Designing an antibody Fv against a Rotaria LAGLIDADG homing endonuclease

The target is a LAGLIDADG homing endonuclease from Rotaria, possibly a single domain of it: MPPFSNRSSSVRYLDLRGFNHFGHCQYYNDQQCSSLIRSPLGNQCEFLVIEVEKRTNIIDLVNKMNNLRSLNVRCRDRNKNDNELIKWLQTRLPSTCSFAKDSKFSNDIRLWIR

The starting Fv, with each chain numbered sequentially, is: VH: QVQLQESGPGLVKPSETLSLTCTVSGGSISSSDDVWGWIRQPPGKGLEWIGSINHSGETLYNPSLKSRVTISVDTSKNQFSLKMNSMTAADTAVYYCARAKKFKDDDNSYNNPLAFDYWGQGTLVTVSS VL: QSALTQPPSVSGAPGQRVAISCTGSSANLEVLAPVHWYQQLPRTAPKLLIYGNKNRLSGVPDRFSGSQSGTSASLVITGLQPEDEADYFCQSIDNVEKRLVFGTGTKVTVL

A model of the two together, with the target as the first chain:
Amino acid sequence: MPPFSNRSSSVRYLDLRGFNHFGHCQYYNDQQCSSLIRSPLGNQCEFLVIEVEKRTNIIDLVNKMNNLRSLNVRCRDRNKNDNELIKWLQTRLPSTCSFAKDSKFSNDIRLWIR
Amino acid sequence: QVQLQESGPGLVKPSETLSLTCTVSGGSISSSDDVWGWIRQPPGKGLEWIGSINHSGETLYNPSLKSRVTISVDTSKNQFSLKMNSMTAADTAVYYCARAKKFKDDDNSYNNPLAFDYWGQGTLVTVSS
Amino acid sequence: QSALTQPPSVSGAPGQRVAISCTGSSANLEVLAPVHWYQQLPRTAPKLLIYGNKNRLSGVPDRFSGSQSGTSASLVITGLQPEDEADYFCQSIDNVEKRLVFGTGTKVTVL
């Protein structure tokens, strides 16, 4: 299966959660997020599923991945509840970004980027 | 405390099917916390992941081997098994079964890194006519 | 071939520091996922030392440490001891092909 077509309806889709149905999480640090942003795969990516260590990693992904349209992210740095994290993001990301919590997993946030 | 033991034939003829069983003791394969894997190592060479399975029978396979590999679980016997079709001399290796468990993260959530913390002793499988 | 490259061997005298690199060798591994490290003594199964780049298992001496730069991971052994002579393997995930991958292995020799 090509990396950018995980589903028949998807183009430029990248799922970096590893094997999530086995309870696996792989949190990407600052250096790993920077490498993704600079990579050919990251540069072409429109739909990203990822787990990151810091909330500031989310800001970098949204601002620097020029083709990114949708982001599903789990953040380790959620010392407070997910609502606090969403508010923190809302004050730092463009007002054109839409947010939702994943109803199946309390730790996932979905962003739509315009 | 958790122990894994591989069992099965040490010699397989070319084109035949390898069948191995891993018996788990000191722990339960029914636990939703654990992932069970098969890894092999050709003599004098590195490690190759074959595939993994959880308590409910969900599997993941190495794509390079997927067409000829089946992994299954029998929770009533506390065992999981490997079948590999169409064996060749290149499949001669020590075959290990192993466990990957959940670890508690800094944020008090559980994570399974798919790092194998318990291994069986390994069993040498030779493919020879 | 393995998609994670390690030096074939490193050596050091007792008490010295050695470092083992683990680098993605394909486009799929340019963005390196978290890395785990194993020690394999002769004729034994691998033993997990470090998971998630840097987390030591209980009972692993603190002279073993791991780190990750995004494109490369490193296992460092300080205060090298004779019992550290073994093969060391890294492990990570190819997120594009969805497979677990092991490194090529490094033999540590204590002089």
């Amino acid at each position: 299966m090509p990396p950018f077509s995980n589903r028949s309806s998807s183009v430029r889709y990248l799922d970096l959660r590893g094997f999530n149905h086995f309870g696996h999480c792989q949190y990407y640090n600052d250096q790993q997020c920077s490498s993704l942003i600079r990579s050919p795969l990251g540069n072409q990516c429109e739909f990203l599923v990822i787990e990151v260590e810091k909330r500031t990693n989310i800001i970098d992904l949204v601002n620097k991945m020029n083709n990114l349209r949708s982001l599903n992210v789990r953040c380790r740095d959620r010392n407070k509840n997910d609502n606090e994290l969403i508010k923190w993001l809302q004050t730092r990301l463009p007002s054109t970004c839409s947010f939702a919590k994943d109803s199946k997993f309390s730790n996932d946030i979905r962003l739509w980027i315009r | 405390q958790v122990q894994l033991q591989e069992s099965g034939p040490g010699l397989v003829k070319p084109s035949e099917t390898l069948s191995l069983t891993c018996t788990v003791s000191g722990g339960s394969i029914s636990s939703s916390d654990d992932v069970w894997g098969w890894i092999r190592q050709p003599p004098g060479k590195g490690l190759e992941w074959i595939g993994s399975i959880n308590h409910s029978g969900e599997t993941l396979y190495n794509p390079s081997l997927k067409s000829r590999v089946t992994i299954s679980v029998d929770t009533s016997k506390n065992q999981f098994s490997l079948k590999m079709n169409s064996m060749t001399a290149a499949d001669t290796a020590v075959y290990y079964c192993a466990r990957a468990k959940k670890f508690k993260d800094d944020d008090n959530s559980y994570n399974n890194p798919l790092a194998f913390d318990y291994w069986g002793q390994g069993t040498l499988v030779t493919v020879s006519s | 071939q393995s998609a994670l490259t390690q030096p074939p061997s490193v050596s050091g005298a007792p008490g010295q520091r050695v470092a083992i690199s683990c680098t993605g060798s394909s486009a799929n591994l340019e963005v390196l996922a978290p890395v785990h490290w194993y020690q394999q003594l002769p004729r034994t199964a691998p033993k997990l030392l470090i998971y998630g780049n840097k987390n030591r298992l209980s009972g692993v001496p603190d002279r073993f440490s791991g780190s990750q730069s995004g494109t490369s991971a490193s296992l460092v052994i300080t205060g090298l001891q004779p019992e550290d002579e073994a093969d060391y393997f890294c492990q990570s995930i190819d997120n594009v092909e969805k497979r677990l991958v092991f490194g090529t292995g490094t033999k540590v020799t204590v002089l």

Every structure and binding outcome here comes from prediction, and nothing has been measured.

The first mutant is light R99K, at a CDR-L3 arginine that only grazes target F19. The swap is predicted to be tolerated, and the start remains the working design. The pose shifts, but lysine keeps the charge and the same marginal contact.

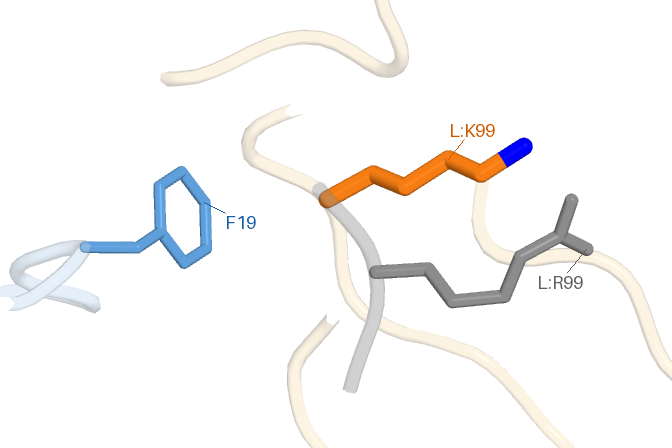
Light R99K beside target F19, with the old side chain gray, the new one orange and target residues blue. Only one of the repeated predictions is pictured each time, with dashes for its possible hydrogen bonds; only those that persist from model to model count as bonds in the text.

Light I93V shortens a CDR-L3 side chain that rests against target F19. It ranks about level and is not kept. Valine still reaches the ring, so the extra methyl group seems dispensable, and light K98 gains a hydrogen bond to the backbone of target R17.

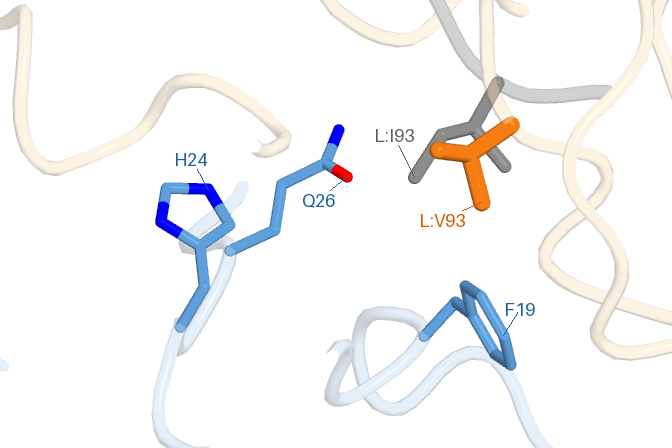
Light I93V with target F19, H24 and Q26.

Light E30V replaces a CDR-L1 glutamate that brushes target S35, S39 and P40. Predicted affinity rises, and this becomes the working design. The valine has no steady contact in this model, but light L32 gains contacts with target Q26 and Y28, and heavy V35 with target H21, while light V31 loses target L36. Removing an unpaired charge may let the loop settle better.

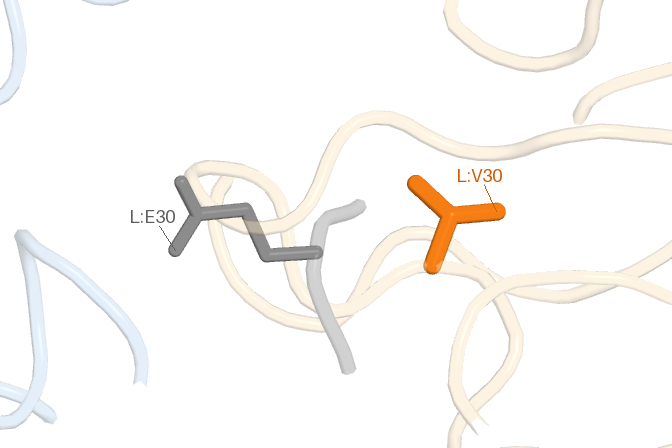
Light E30V, with the old binder laid onto the new pose and no target residue close enough to draw.

Next comes heavy V35Y + heavy T59I + light L32G. Heavy V35 in CDR-H1 lies against target H21 and F22, and heavy T59 in CDR-H2 skims F22. Light L32 contacts target Y28 and Q32 and hydrogen-bonds through its backbone to Q26 and Q32. The combination ranks worse and is dropped. The complex cannot be placed reliably, so there are no contacts to interpret. Tyrosine may crowd the valine's site, but the swaps cannot be separated.

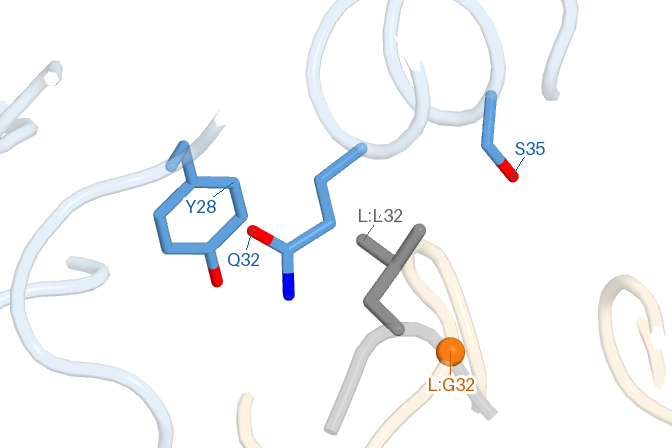
Light L32G with target Y28, Q32 and S35.

Heavy K102L changes a CDR-H3 lysine in glancing contact with target H24. The prediction hardly moves, and the working design stands. Leucine makes no more of H24 here. In a shifted pose, the heavy N108 backbone bonds to target R76 while heavy V35 and S52 lose target H21, perhaps an even trade.

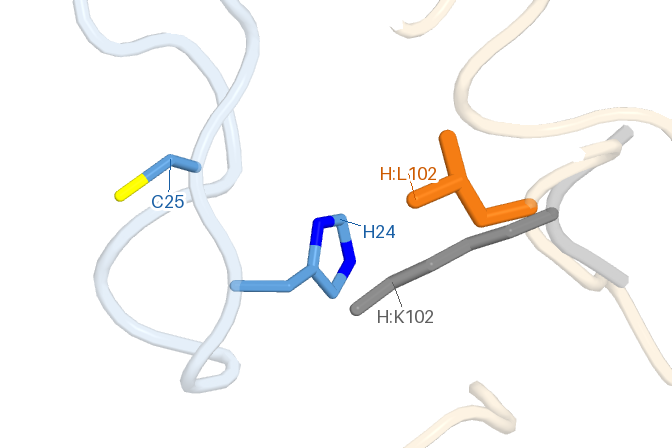
Heavy K102L near target H24 and C25, with the old binder laid onto the new pose.

In heavy F116M + light L29R + light L32G, the CDR-H3 phenylalanine sits against target H21, the CDR-L1 L29 has no stable partner, and L32 holds target Q26, Y28 and Q32. Together the swaps are predicted to be tolerated, and none is carried forward. Methionine loses H21, and arginine just reaches target S39 and P40. Glycine keeps the backbone bonds to Q26 and Q32, which suggests that the main chain matters most at light 32.

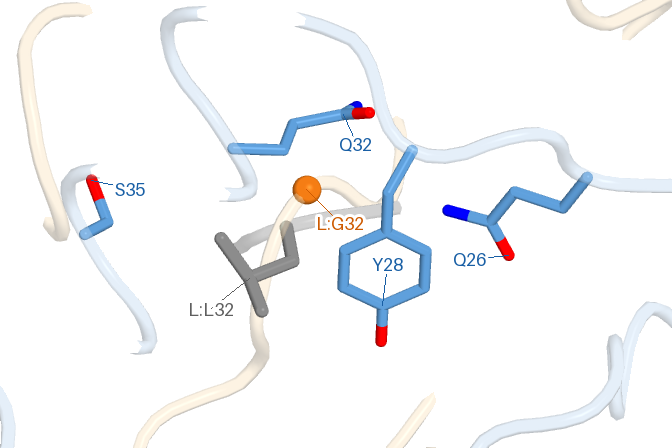
Light L32G with target Q26, Y28, Q32 and S35.

Heavy K102L + heavy Y110D + light I93P alters the lysine near target H24, a CDR-H3 tyrosine lying against target R76, and the isoleucine on target F19. This mutant comes out ahead in the prediction, and all three swaps enter the working design. Leucine now packs against H24, proline keeps F19, and aspartate has no persistent contact. Heavy L60 and light L100 pick up target N20, while heavy V35 and S52 lose target H21. Proline may stiffen CDR-L3, but since K102L alone was neutral and the others were not isolated, the gain belongs to the set.

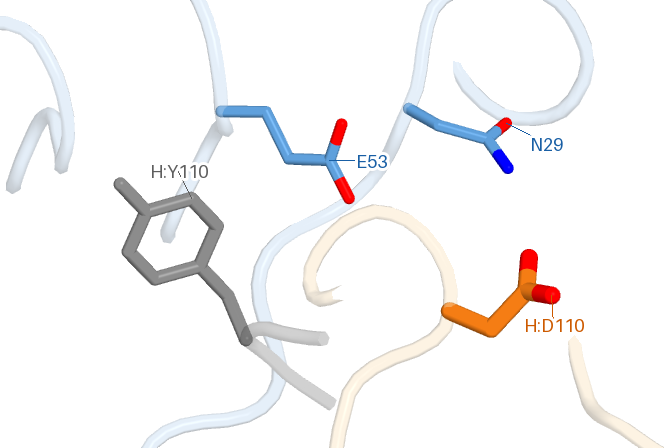
Heavy Y110D near target N29 and E53, with the old binder laid onto the new pose.

The next mutant is heavy V35F + heavy S109P + light N95L. The valine contacts target F22, the CDR-H3 serine lies at the edge of target E53 and R76, and the CDR-L3 asparagine hydrogen-bonds to target Q26 and Y28. It is a far poorer predicted binder and is discarded. No trustworthy pose emerges. Both mutants with an aromatic at heavy 35 have behaved this way, hinting at limited room, although a proline-constrained loop or the lost hydrogen bonds could also contribute.

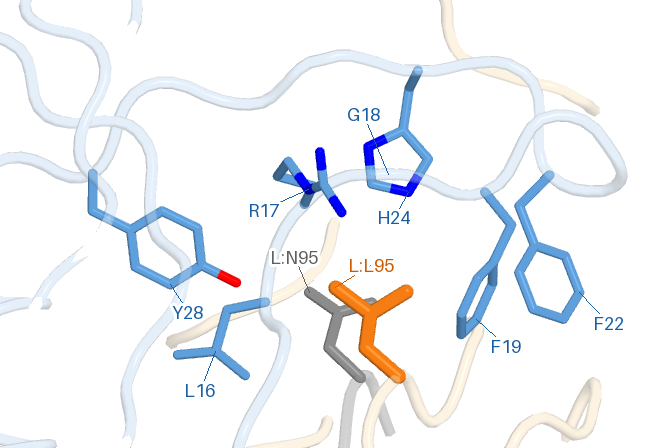
Light N95L among target L16, R17, G18, F19 and Y28.

Light A33L enlarges a CDR-L1 alanine that only just meets target Q26 and Q32. The swap is predicted to be advantageous and is kept. Leucine lies against target Q26 and Y28, probably filling space that alanine left open beside the ring. Heavy N111 trades its packing against Q26 for a hydrogen bond to target E53, and light N95 bonds to the backbone of target L16.

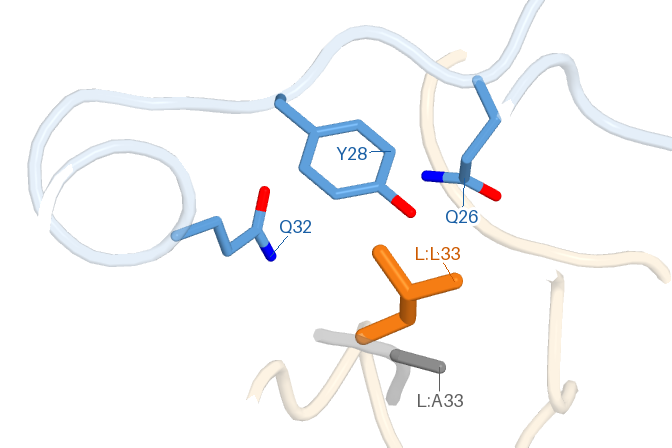
Light A33L with target Q26, Y28 and Q32.

Heavy E58I + heavy K104D + light N95L involves a CDR-H2 glutamate against target F22, a CDR-H3 lysine without a steady contact, and the asparagine bonded to target Y28 and the L16 backbone. Predicted affinity falls, so the working design is unchanged. Isoleucine keeps F22, aspartate finds no partner, and leucine retains L16 and Y28 through packing alone. Heavy S109 and N111 lose their bonds to target R76 and E53. The lost polar contacts could explain the drop, without implicating any one swap.

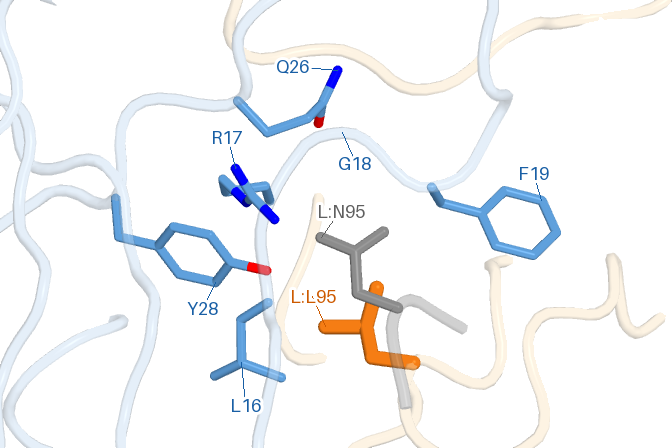
Light N95L with target L16, F19, Q26 and Y28.

Heavy A100L adds bulk at a CDR-H3 position that makes no lasting target contact. It ranks much the same and is left behind. Leucine also fails to engage the target, so the added surface apparently goes unused. Heavy N111 exchanges its bonds to target Q26 and E53 for packing against Q26.

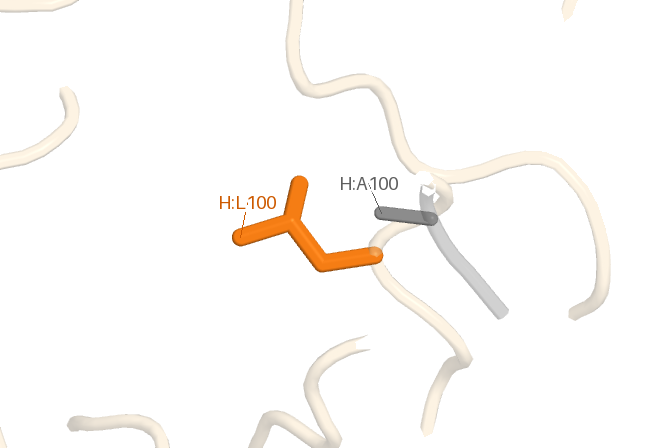
Heavy A100L, with no target residue close enough to draw.

In heavy L102I + heavy S109Y + light P93R, the old residues respectively contact target H24, hydrogen-bond to target R76 and cover target F19. The set is predicted to be damaging and is not adopted. Isoleucine loses H24, tyrosine gives up R76 and merely grazes target N29 and E53, and arginine still meets F19. The pose moves, heavy E58 leaves target F22, and heavy N111 loses its bonds to target Q26 and E53. Poorer seating of CDR-H3 is a plausible cause.

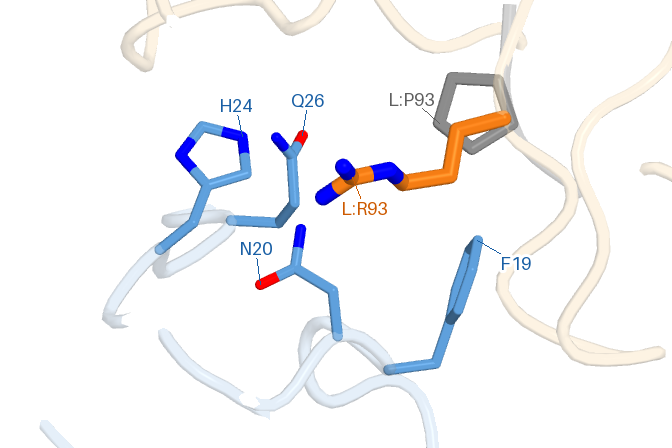
Light P93R with target F19, N20, H24 and Q26.

Heavy E58I + heavy P113Y + light D94N changes the glutamate on target F22, a CDR-H3 proline skirting target N20 and Q26, and a CDR-L3 aspartate skirting target F19. This is a better predicted binder and becomes the working design. Isoleucine lies against target H21, tyrosine brushes target H24, and asparagine has no steady contact. Heavy S52 gains target F22, heavy N54 bonds to the H21 backbone, and heavy L102 reaches target G23, although heavy L60 loses N20 and heavy N111 loses its bonds to Q26 and E53. Shedding acidic groups near aromatic residues may help, but E58I also appeared in a poorer mutant, and no swap can be credited alone.

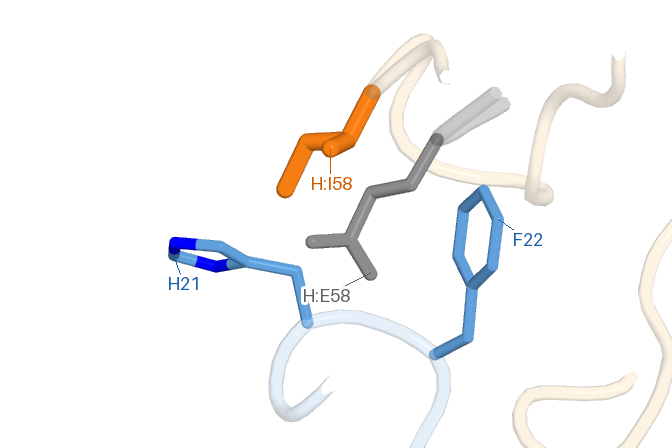
Heavy E58I with target H21 and F22.

Light N95L is now made by itself, where the asparagine contacts target L16 and bonds to the backbone of L16 and R17. Predicted affinity holds steady, and the asparagine stays. Leucine nestles against target L16, G18, F19 and Q26, while light K98 loses its bond to R17. Nonpolar contact seems to offset the missing hydrogen bonds. The earlier drops with N95L may therefore reflect its companion swaps or the different backgrounds.

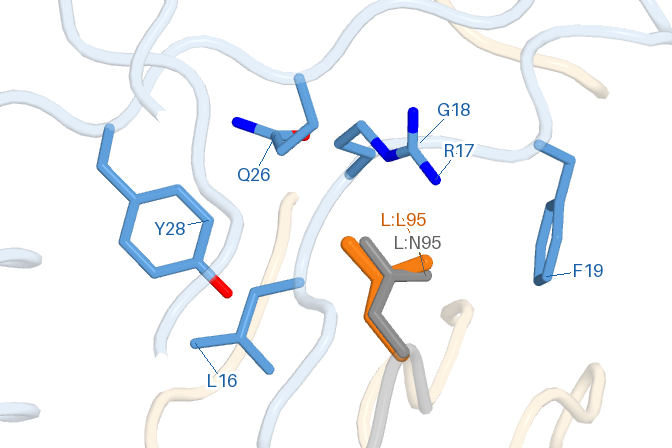
Light N95L with target L16, R17, G18, F19 and Q26.

The best design carries heavy E58I + K102L + Y110D + P113Y and light E30V + A33L + I93P + D94N. It ranks far better than the start, with a confidently predicted interface: VH: QVQLQESGPGLVKPSETLSLTCTVSGGSISSSDDVWGWIRQPPGKGLEWIGSINHSGITLYNPSLKSRVTISVDTSKNQFSLKMNSMTAADTAVYYCARAKLFKDDDNSDNNYLAFDYWGQGTLVTVSS VL: QSALTQPPSVSGAPGQRVAISCTGSSANLVVLLPVHWYQQLPRTAPKLLIYGNKNRLSGVPDRFSGSQSGTSASLVITGLQPEDEADYFCQSPNNVEKRLVFGTGTKVTVL

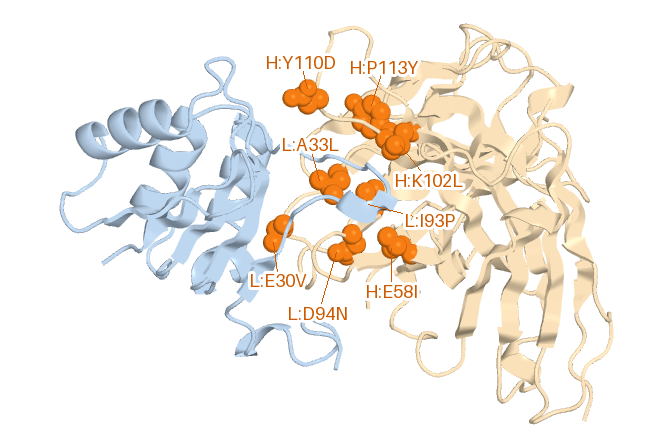
The final complex, with the target pale blue, the binder pale orange and changed side chains as orange spheres.

The predictions favor a binder that covers the aromatic residues of the target loop from L16 to Y28 with mostly nonpolar side chains. Target F19 is met by light P93, light L100 and heavy L60, and target F22 by heavy V35, S52, N54, L60 and L114. Heavy I58 meets target H21, and heavy L102 and L114 meet H24. The clearest single gains are leucine at light 33, against target Q26 and Y28, and valine in place of glutamate at light 30, which in the final model contacts target L16, L36, S39 and L41.

The loop's exposed backbone suits polar partners: light K98 for target D15 and R17, heavy N54 for H21, heavy N112 for G23 and C25, and heavy N111 for Y27. Light 95 can either hydrogen-bond as asparagine or pack as leucine. Bulk that reaches nothing, as at heavy 100, brings no predicted gain. Aromatics at heavy 35 and replacements for heavy S109 are best avoided, though the evidence against them comes only from combined swaps.